Client: The target is a GNAT family acetyltransferase from Eubacteriales. Where does my 75-residue minibinder sit on it?

Target sequence: MVRYREMVAADNDAVARLVRNNLEKHNLDIPGTVYFDKGLNHLSDYYGVDERRYFVIEDSQGKVIGGIGFAKLDFMEETAELQKLYLDDSVKGSGLGYELISFVEDKMRAAGYKYSYLETHDNLQAAIHVYEKCGYSEIEKPKAVVHSAMNRFFKKSLI

Starting binder: RGGGEPAKDFSTEADRQEYLERIARYFEKRVFRKRPGMTDAELREEIRETLEKFGFELTDADFETLFQLAAARQR

Here is the predicted structure of the unmutated complex.
Amino acid sequence: MVRYREMVAADNDAVARLVRNNLEKHNLDIPGTVYFDKGLNHLSDYYGVDERRYFVIEDSQGKVIGGIGFAKLDFMEETAELQKLYLDDSVKGSGLGYELISFVEDKMRAAGYKYSYLETHDNLQAAIHVYEKCGYSEIEKPKAVVHSAMNRFFKKSLI
Amino acid sequence: RGGGEPAKDFSTEADRQEYLERIARYFEKRVFRKRPGMTDAELREEIRETLEKFGFELTDADFETLFQLAAARQR
Repeated sequence: MVRYREMVAADNDAVARLVRNNLEKHNLDIPGTVYFDKGLNHLSDYYGVDERRYFVIEDSQGKVIGGIGFAKLDFMEETAELQKLYLDDSVKGSGLGYELISFVEDKMRAAGYKYSYLETHDNLQAAIHVYEKCGYSEIEKPKAVVHSAMNRFFKKSLI
Repeated sequence: RGGGEPAKDFSTEADRQEYLERIARYFEKRVFRKRPGMTDAELREEIRETLEKFGFELTDADFETLFQLAAARQR
């Protein structure tokens, strides 16, 4: 059984490790990914406001085993960006990726967004498969995206 | 992936050191394999080009620390 809750400061180290471990596993420990964001160890300072929220799932022992968030996307109207969807290896393939996406999309709808946008990478084939099954459609790289190593871009209507 | 980075400086000295070490490990893992045995001048230029390409903002002191960490890993 897993529990959904909003991230708090006590989760900072666990979330940072989850993100880094997943990126290292997929050879995305490179410039232009969140691996090198200065704030990665302190994501609770970035999230926790109406326009940017992050949620974690815990196992029955209180271990953080996954997370997902959203943030307002500045260059598209009425659009939130789906951010930092990661699962611990122990629960990959369990359907939790779909549940996390549905959960955060409901949060985006409650916040008033009409579209969900995300960036990803060819190295994350399982995630791409999940996004496509969740109804995301690939789009061309937006011109506003600079300094990113991400090379695959997706959007979905929430309405 | 989120938009721009929310913090402009590090919360602690340990966070600063870990961050710079991660960048130095990137050079060791990916860059030195393609371009081994760079001189100090070449390595500084390579670091500067990478930081500019990906929009990193480091102080001169952090840049110098990064250079020393990367140079040590090349040796």

Consultant: Mainly along a target loop, where I30, P31 and F36 offer a nonpolar surface between the charged D29 and K38. The binder covers it with helix 1, the end of helix 2 and the adjoining loops. All structures and binding outcomes here are computed predictions, not measurements.

Client: With the starting binder as the baseline, what does R1G/F54N do to binding?

Consultant: Essentially nothing, by prediction. At the binder's N-terminus, R1 rests against target E119 and M150, whereas glycine makes a backbone hydrogen bond with E119. In helix 2, N54 keeps the phenylalanine's contact with target P31 but loses G32. Their separate effects are unknown, and neither change is kept.

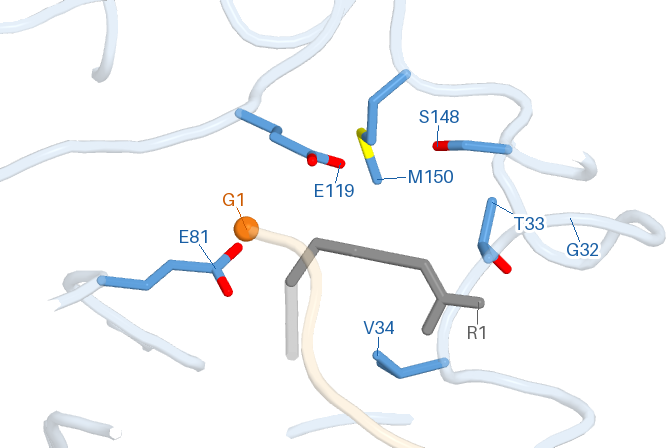
R1G, with the old residue in gray, the new in orange and target residues, including E119 and M150, in blue. The close-ups each come from a single predicted structure, whose polar contacts are dashed; the text goes by what most predictions agree on, which may be fewer bonds.

Client: If the binder carried F56V, would binding get stronger?

Consultant: No, predicted binding stays about the same. F56, in the loop after helix 2, lies against target P31 and F36, while the smaller valine makes no lasting contact. New contacts from binder R30 to target N27 and binder F54 to target A149 may compensate. The baseline stands.

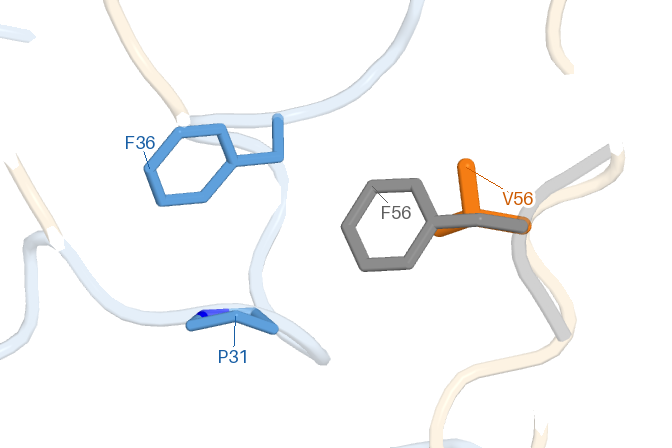
F56V beside target P31 and F36.

Client: Does R30Y give the target a stronger partner than the baseline?

Consultant: Yes, a far stronger one in the prediction. The helix 1 arginine forms a salt bridge with target D29. Tyrosine hydrogen-bonds to D29 instead and lies against both D29 and I30, suggesting that this spot favors a ring that covers surface while offering a polar group. This candidate becomes the baseline.

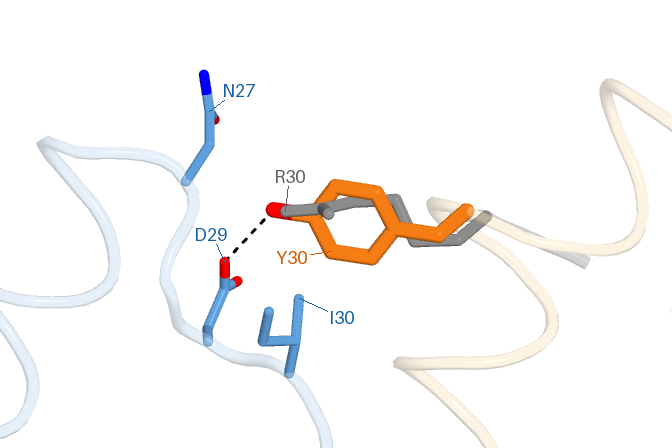
R30Y with target N27, D29 and I30.

Client: Briefly, R22K/Y30E and binding?

Consultant: Predicted binding is greatly impaired. In helix 1, K22 leaves the arginine's place near target R20 and forms a salt bridge with target D29. Binder E30 loses the tyrosine's hold on D29 and I30, plausibly through repulsion by D29. The binder also shifts, and its Y19 loses a hydrogen bond to the target. Neither change can be blamed alone, and both are dropped.

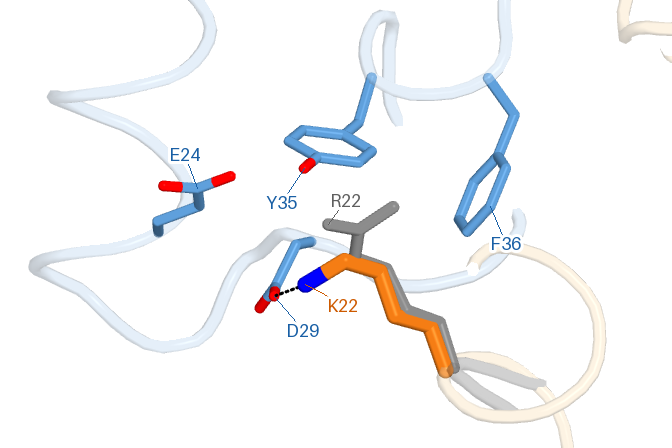
R22K near target D29, Y35 and F36, with the old binder laid onto the new pose.

Client: Would binding strengthen with I23M?

Consultant: No, it is expected to weaken. Either side chain at this helix 1 position touches target F36, but with methionine, binder K29 loses its salt bridge to target D29 and binder Y30 also lets go of D29. The cost may therefore arise farther along the helix. The baseline keeps I23.

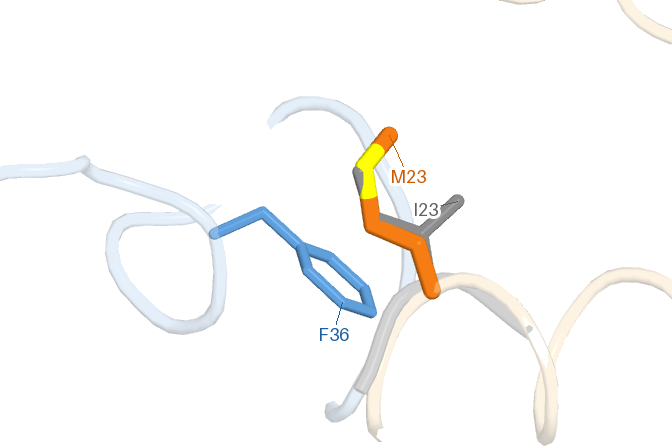
I23M next to target F36.

Client: Does Y19W make a stronger partner?

Consultant: Yes, it is modelled as stronger. In helix 1, tryptophan preserves the tyrosine's packing against target F36 and its hydrogen bond to that backbone, though contact with target K38 goes. Binder D15 and E18 gain hydrogen bonds to target N41, while binder F56 releases F36 and binder E57 releases K38. The larger ring may seat the helix more favorably. W19 joins Y30 in the baseline.

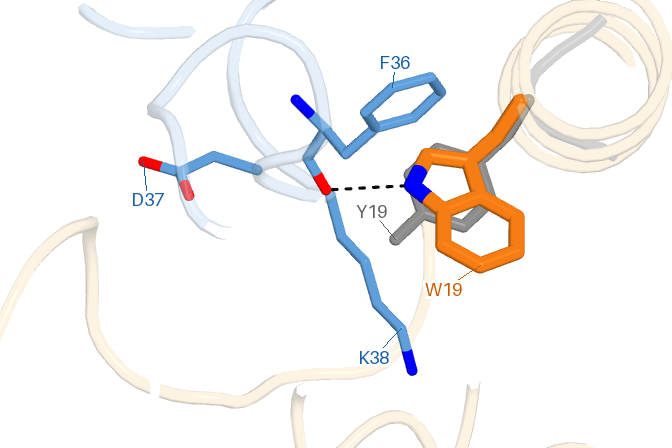
Y19W with target F36, D37 and K38.

Client: How does R1K/F10L affect binding?

Consultant: It impairs predicted binding. Binder R1 has no stable contact in this baseline, and K1 gains a backbone hydrogen bond to target E119. However, L10, in the loop before helix 1, only grazes target K38, where phenylalanine rests against it. Binder S11's contact with target H42 and the bonds to target N41 also disappear. The pair is not kept.

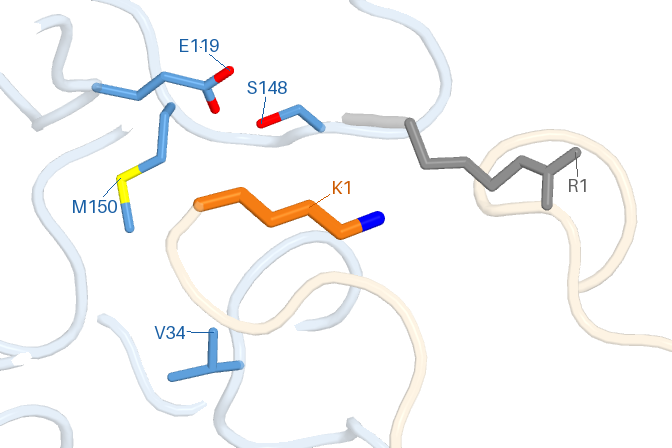
R1K near target E119 and M150, with the old binder superimposed on the new pose.

Client: If the binder carried F54Y/F56Y, would it bind more tightly?

Consultant: No, computed binding is about level. Y54 retains the contacts with target P31, G32 and A149 and adds S148. Y56 keeps target P31, adds F36 and hydrogen-bonds to the G32 backbone. These extra contacts bring no evident advantage, so the baseline is unchanged.

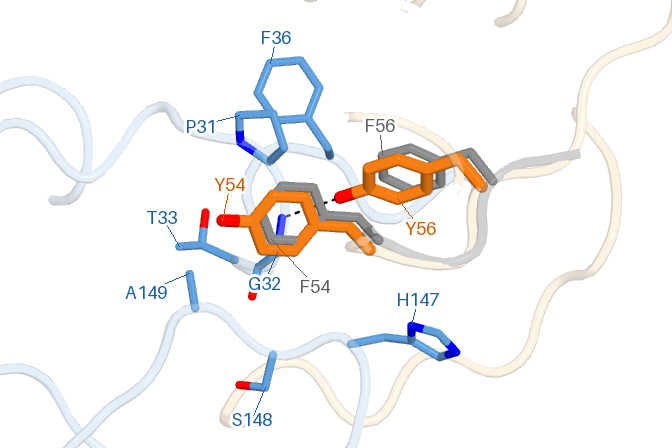
F54Y/F56Y among target P31, G32, F36, S148 and A149.

Client: Is the F54L candidate a stronger partner than the baseline?

Consultant: No, it is predicted to be far weaker. Leucine keeps target P31 and reaches F36, but gives up G32 and A149. Binder T50 also loses P31, and the bonds to target N41 go. The flat ring probably spans the two target loops in a way leucine cannot. F54 stays.

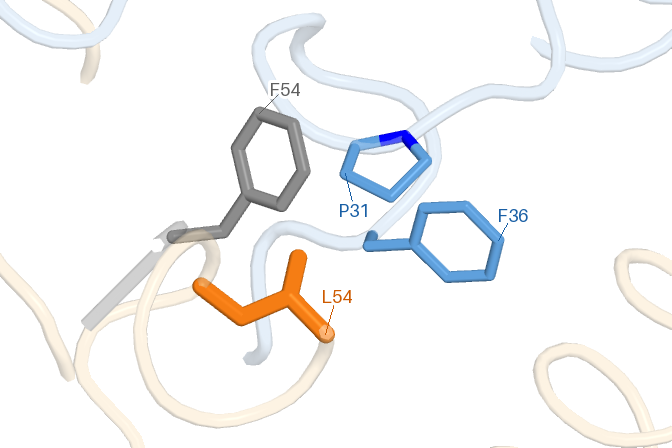
F54L by target P31 and F36, with the old binder laid onto the new pose.

Client: Briefly, what about Y26L?

Consultant: It sharply impairs predicted binding. Y26, in helix 1, lies over target I30 and P31. With leucine, the binder cannot be placed reliably, so the new contacts are unknown. Loss of the broad aromatic surface is a plausible cause, and Y26 is retained.

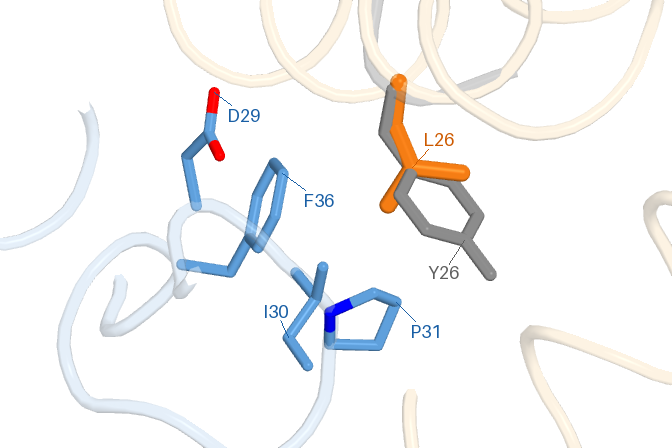
Y26L with target D29, I30, P31 and F36.

Client: Would K53N/F54L make binding stronger?

Consultant: No, it is expected to weaken greatly. In helix 2, N53 lacks the backbone hydrogen bond that K53 makes to target H147, and L54 touches only target P31, losing G32 and A149. F54L is already very costly alone, so this says little about K53N. Neither is carried forward.

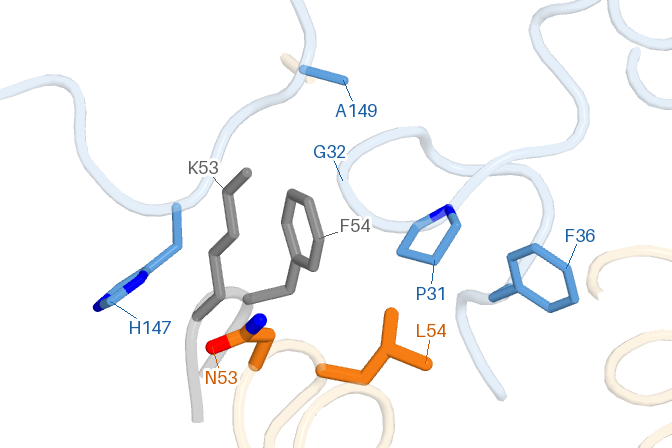
K53N/F54L near target P31, G32, H147 and A149.

Client: Does Y30N give the target a stronger partner?

Consultant: No, a weaker one by prediction. Tyrosine contacts target N27, D29 and I30 and hydrogen-bonds to D29, while asparagine holds none of them steadily. A polar group apparently does not suffice without the ring's reach and surface. Y30 remains.

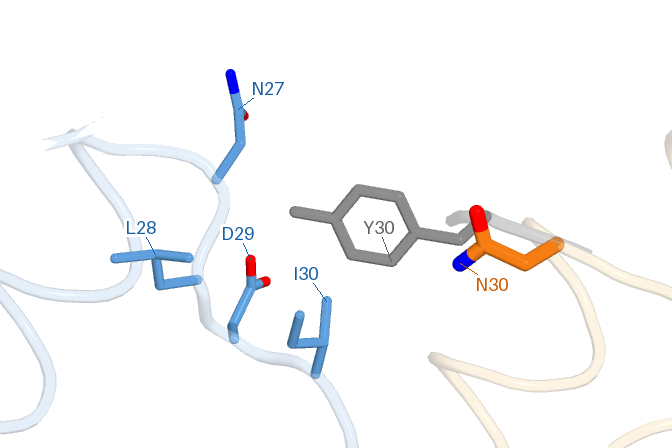
Y30N beside target N27, D29 and I30.

Client: What does K29R do to binding?

Consultant: It has no clear predicted effect. This helix 1 position keeps its salt bridge to target D29, trading packing against D29 for a hydrogen bond to target N27. Either positive side chain seems adequate, and the baseline keeps lysine.

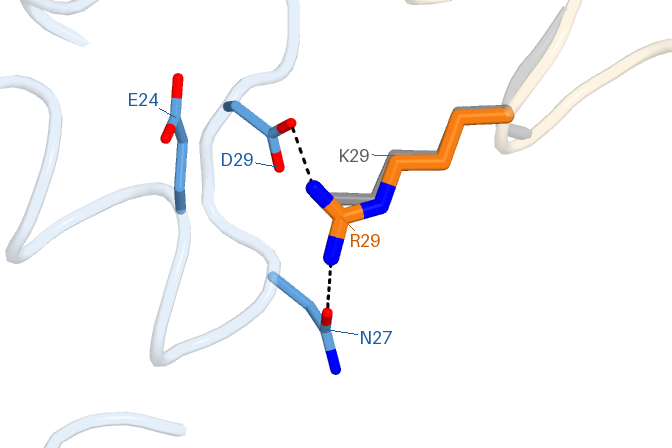
K29R with target E24, N27 and D29.

Client: If the binder carried S11N, would binding get stronger?

Consultant: No, modelled binding becomes much weaker. In the loop before helix 1, asparagine keeps the serine's contact with target H42 and adds a hydrogen bond to D45. Elsewhere, binder R22 leaves target R20 and binder T50 leaves target P31, while other contacts form. These exchanges do not readily explain so large a loss. S11 stays.

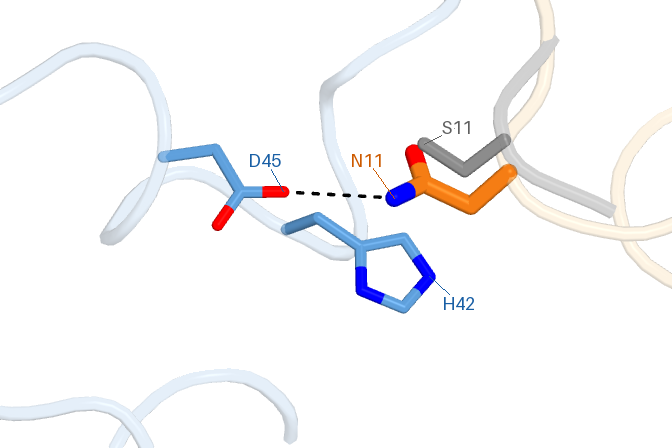
S11N next to target H42 and D45.

Client: Does I23M/F56Y make a stronger partner than the baseline?

Consultant: Yes, predicted binding is stronger. M23 touches target P31 as well as F36. Y56 adds target F36 to its P31 contact, and hydrogen-bonds to the G32 backbone. Salt bridges also form from binder E18 to target R20 and from binder R22 to target E24.

I23M alone is unfavorable on an earlier baseline, and F56Y is neutral alongside F54Y. The two may complement each other around P31 and F36, or W19 may alter the setting, but neither earns the credit alone. Both enter the baseline.

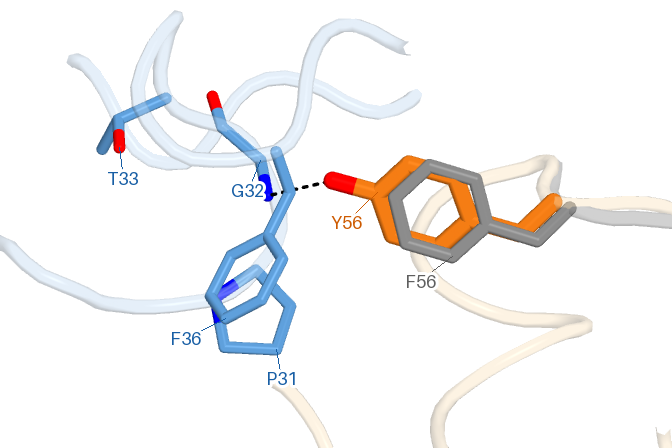
F56Y with target P31, G32, T33 and F36.

Client: Briefly, G55N and binding?

Consultant: No real effect is predicted. Just after helix 2, glycine's backbone hydrogen bond to target H147 gives way to asparagine resting against that residue, perhaps an even trade. Binder G3 also loses its backbone bond to target E81. The change is not kept.

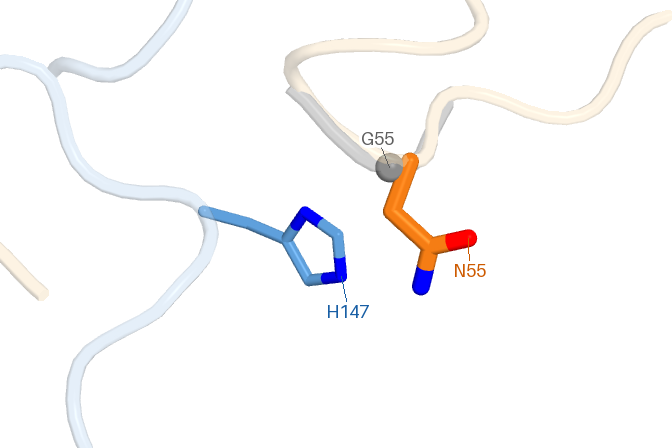
G55N beside target H147.

Client: Would binding get stronger with W19Y?

Consultant: No, it is predicted to weaken. Both rings touch target F36 and K38 and hydrogen-bond to the F36 backbone. With tyrosine, however, binder E18 and R22 lose their salt bridges to target R20 and E24, and R22 loses a hydrogen bond to target Y35. This again suggests that tryptophan helps position neighboring residues, and W19 stays.

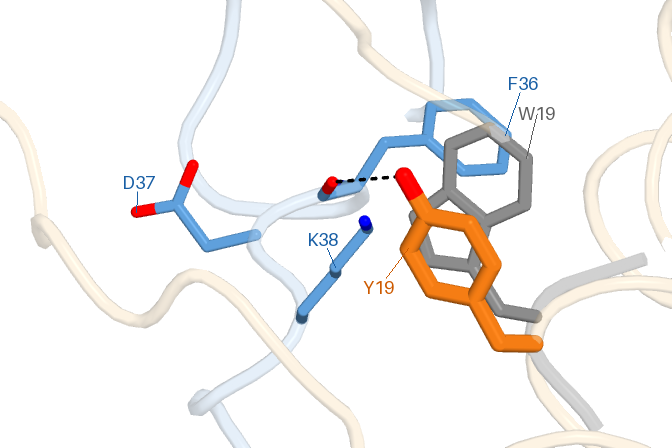
W19Y with target F36, D37 and K38.

Client: Which candidate ranks best overall?

Consultant: The one carrying Y19W/I23M/R30Y/F56Y. Its predicted binding is far better than the starting binder's, and its interface is modelled with confidence.

Final binder: RGGGEPAKDFSTEADRQEWLERMARYFEKYVFRKRPGMTDAELREEIRETLEKFGYELTDADFETLFQLAAARQR

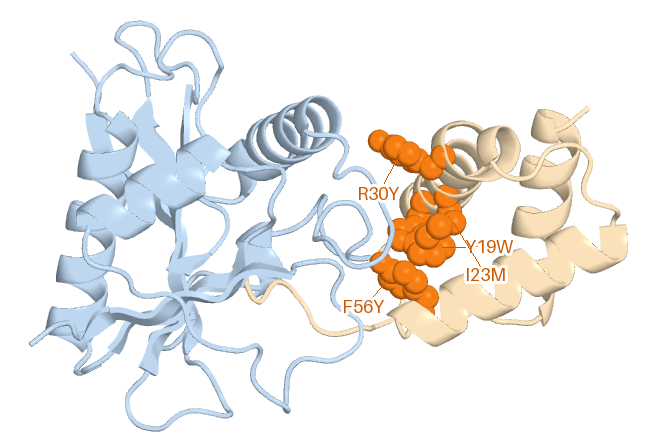
The whole final complex, with the target pale blue, the binder pale orange and side chains that differ from the start as orange spheres.

Client: So what does this target want from a binder?

Consultant: The predictions favor aromatic side chains along the target loop from N27 to K38. On binder helix 1, that means tryptophan at 19 against target F36, tyrosine at 26 over target I30 and P31, and tyrosine at 30 to both cover and hydrogen-bond with target D29. On helix 2, a ring at 54 bridges target P31 and G32 to A149. Binder M23 and Y56 are favored as a pair around target P31 and F36.

Polar contacts border this patch. Lysine or arginine at binder 29 pairs with target D29, while binder D15, E18 and R22 reach target N41, H42, R20 and E24. Binder position 55 accepts glycine or asparagine.

In the binder, the predictions argue against leucine at 26 or 54, although asparagine at 54 is tolerated alongside R1G in the starting design. They also disfavor trading Y30 for arginine or a short polar residue, and replacing S11 with asparagine. An added hydrogen bond alone is no assurance of stronger predicted binding, so each change needs judging across the whole interface.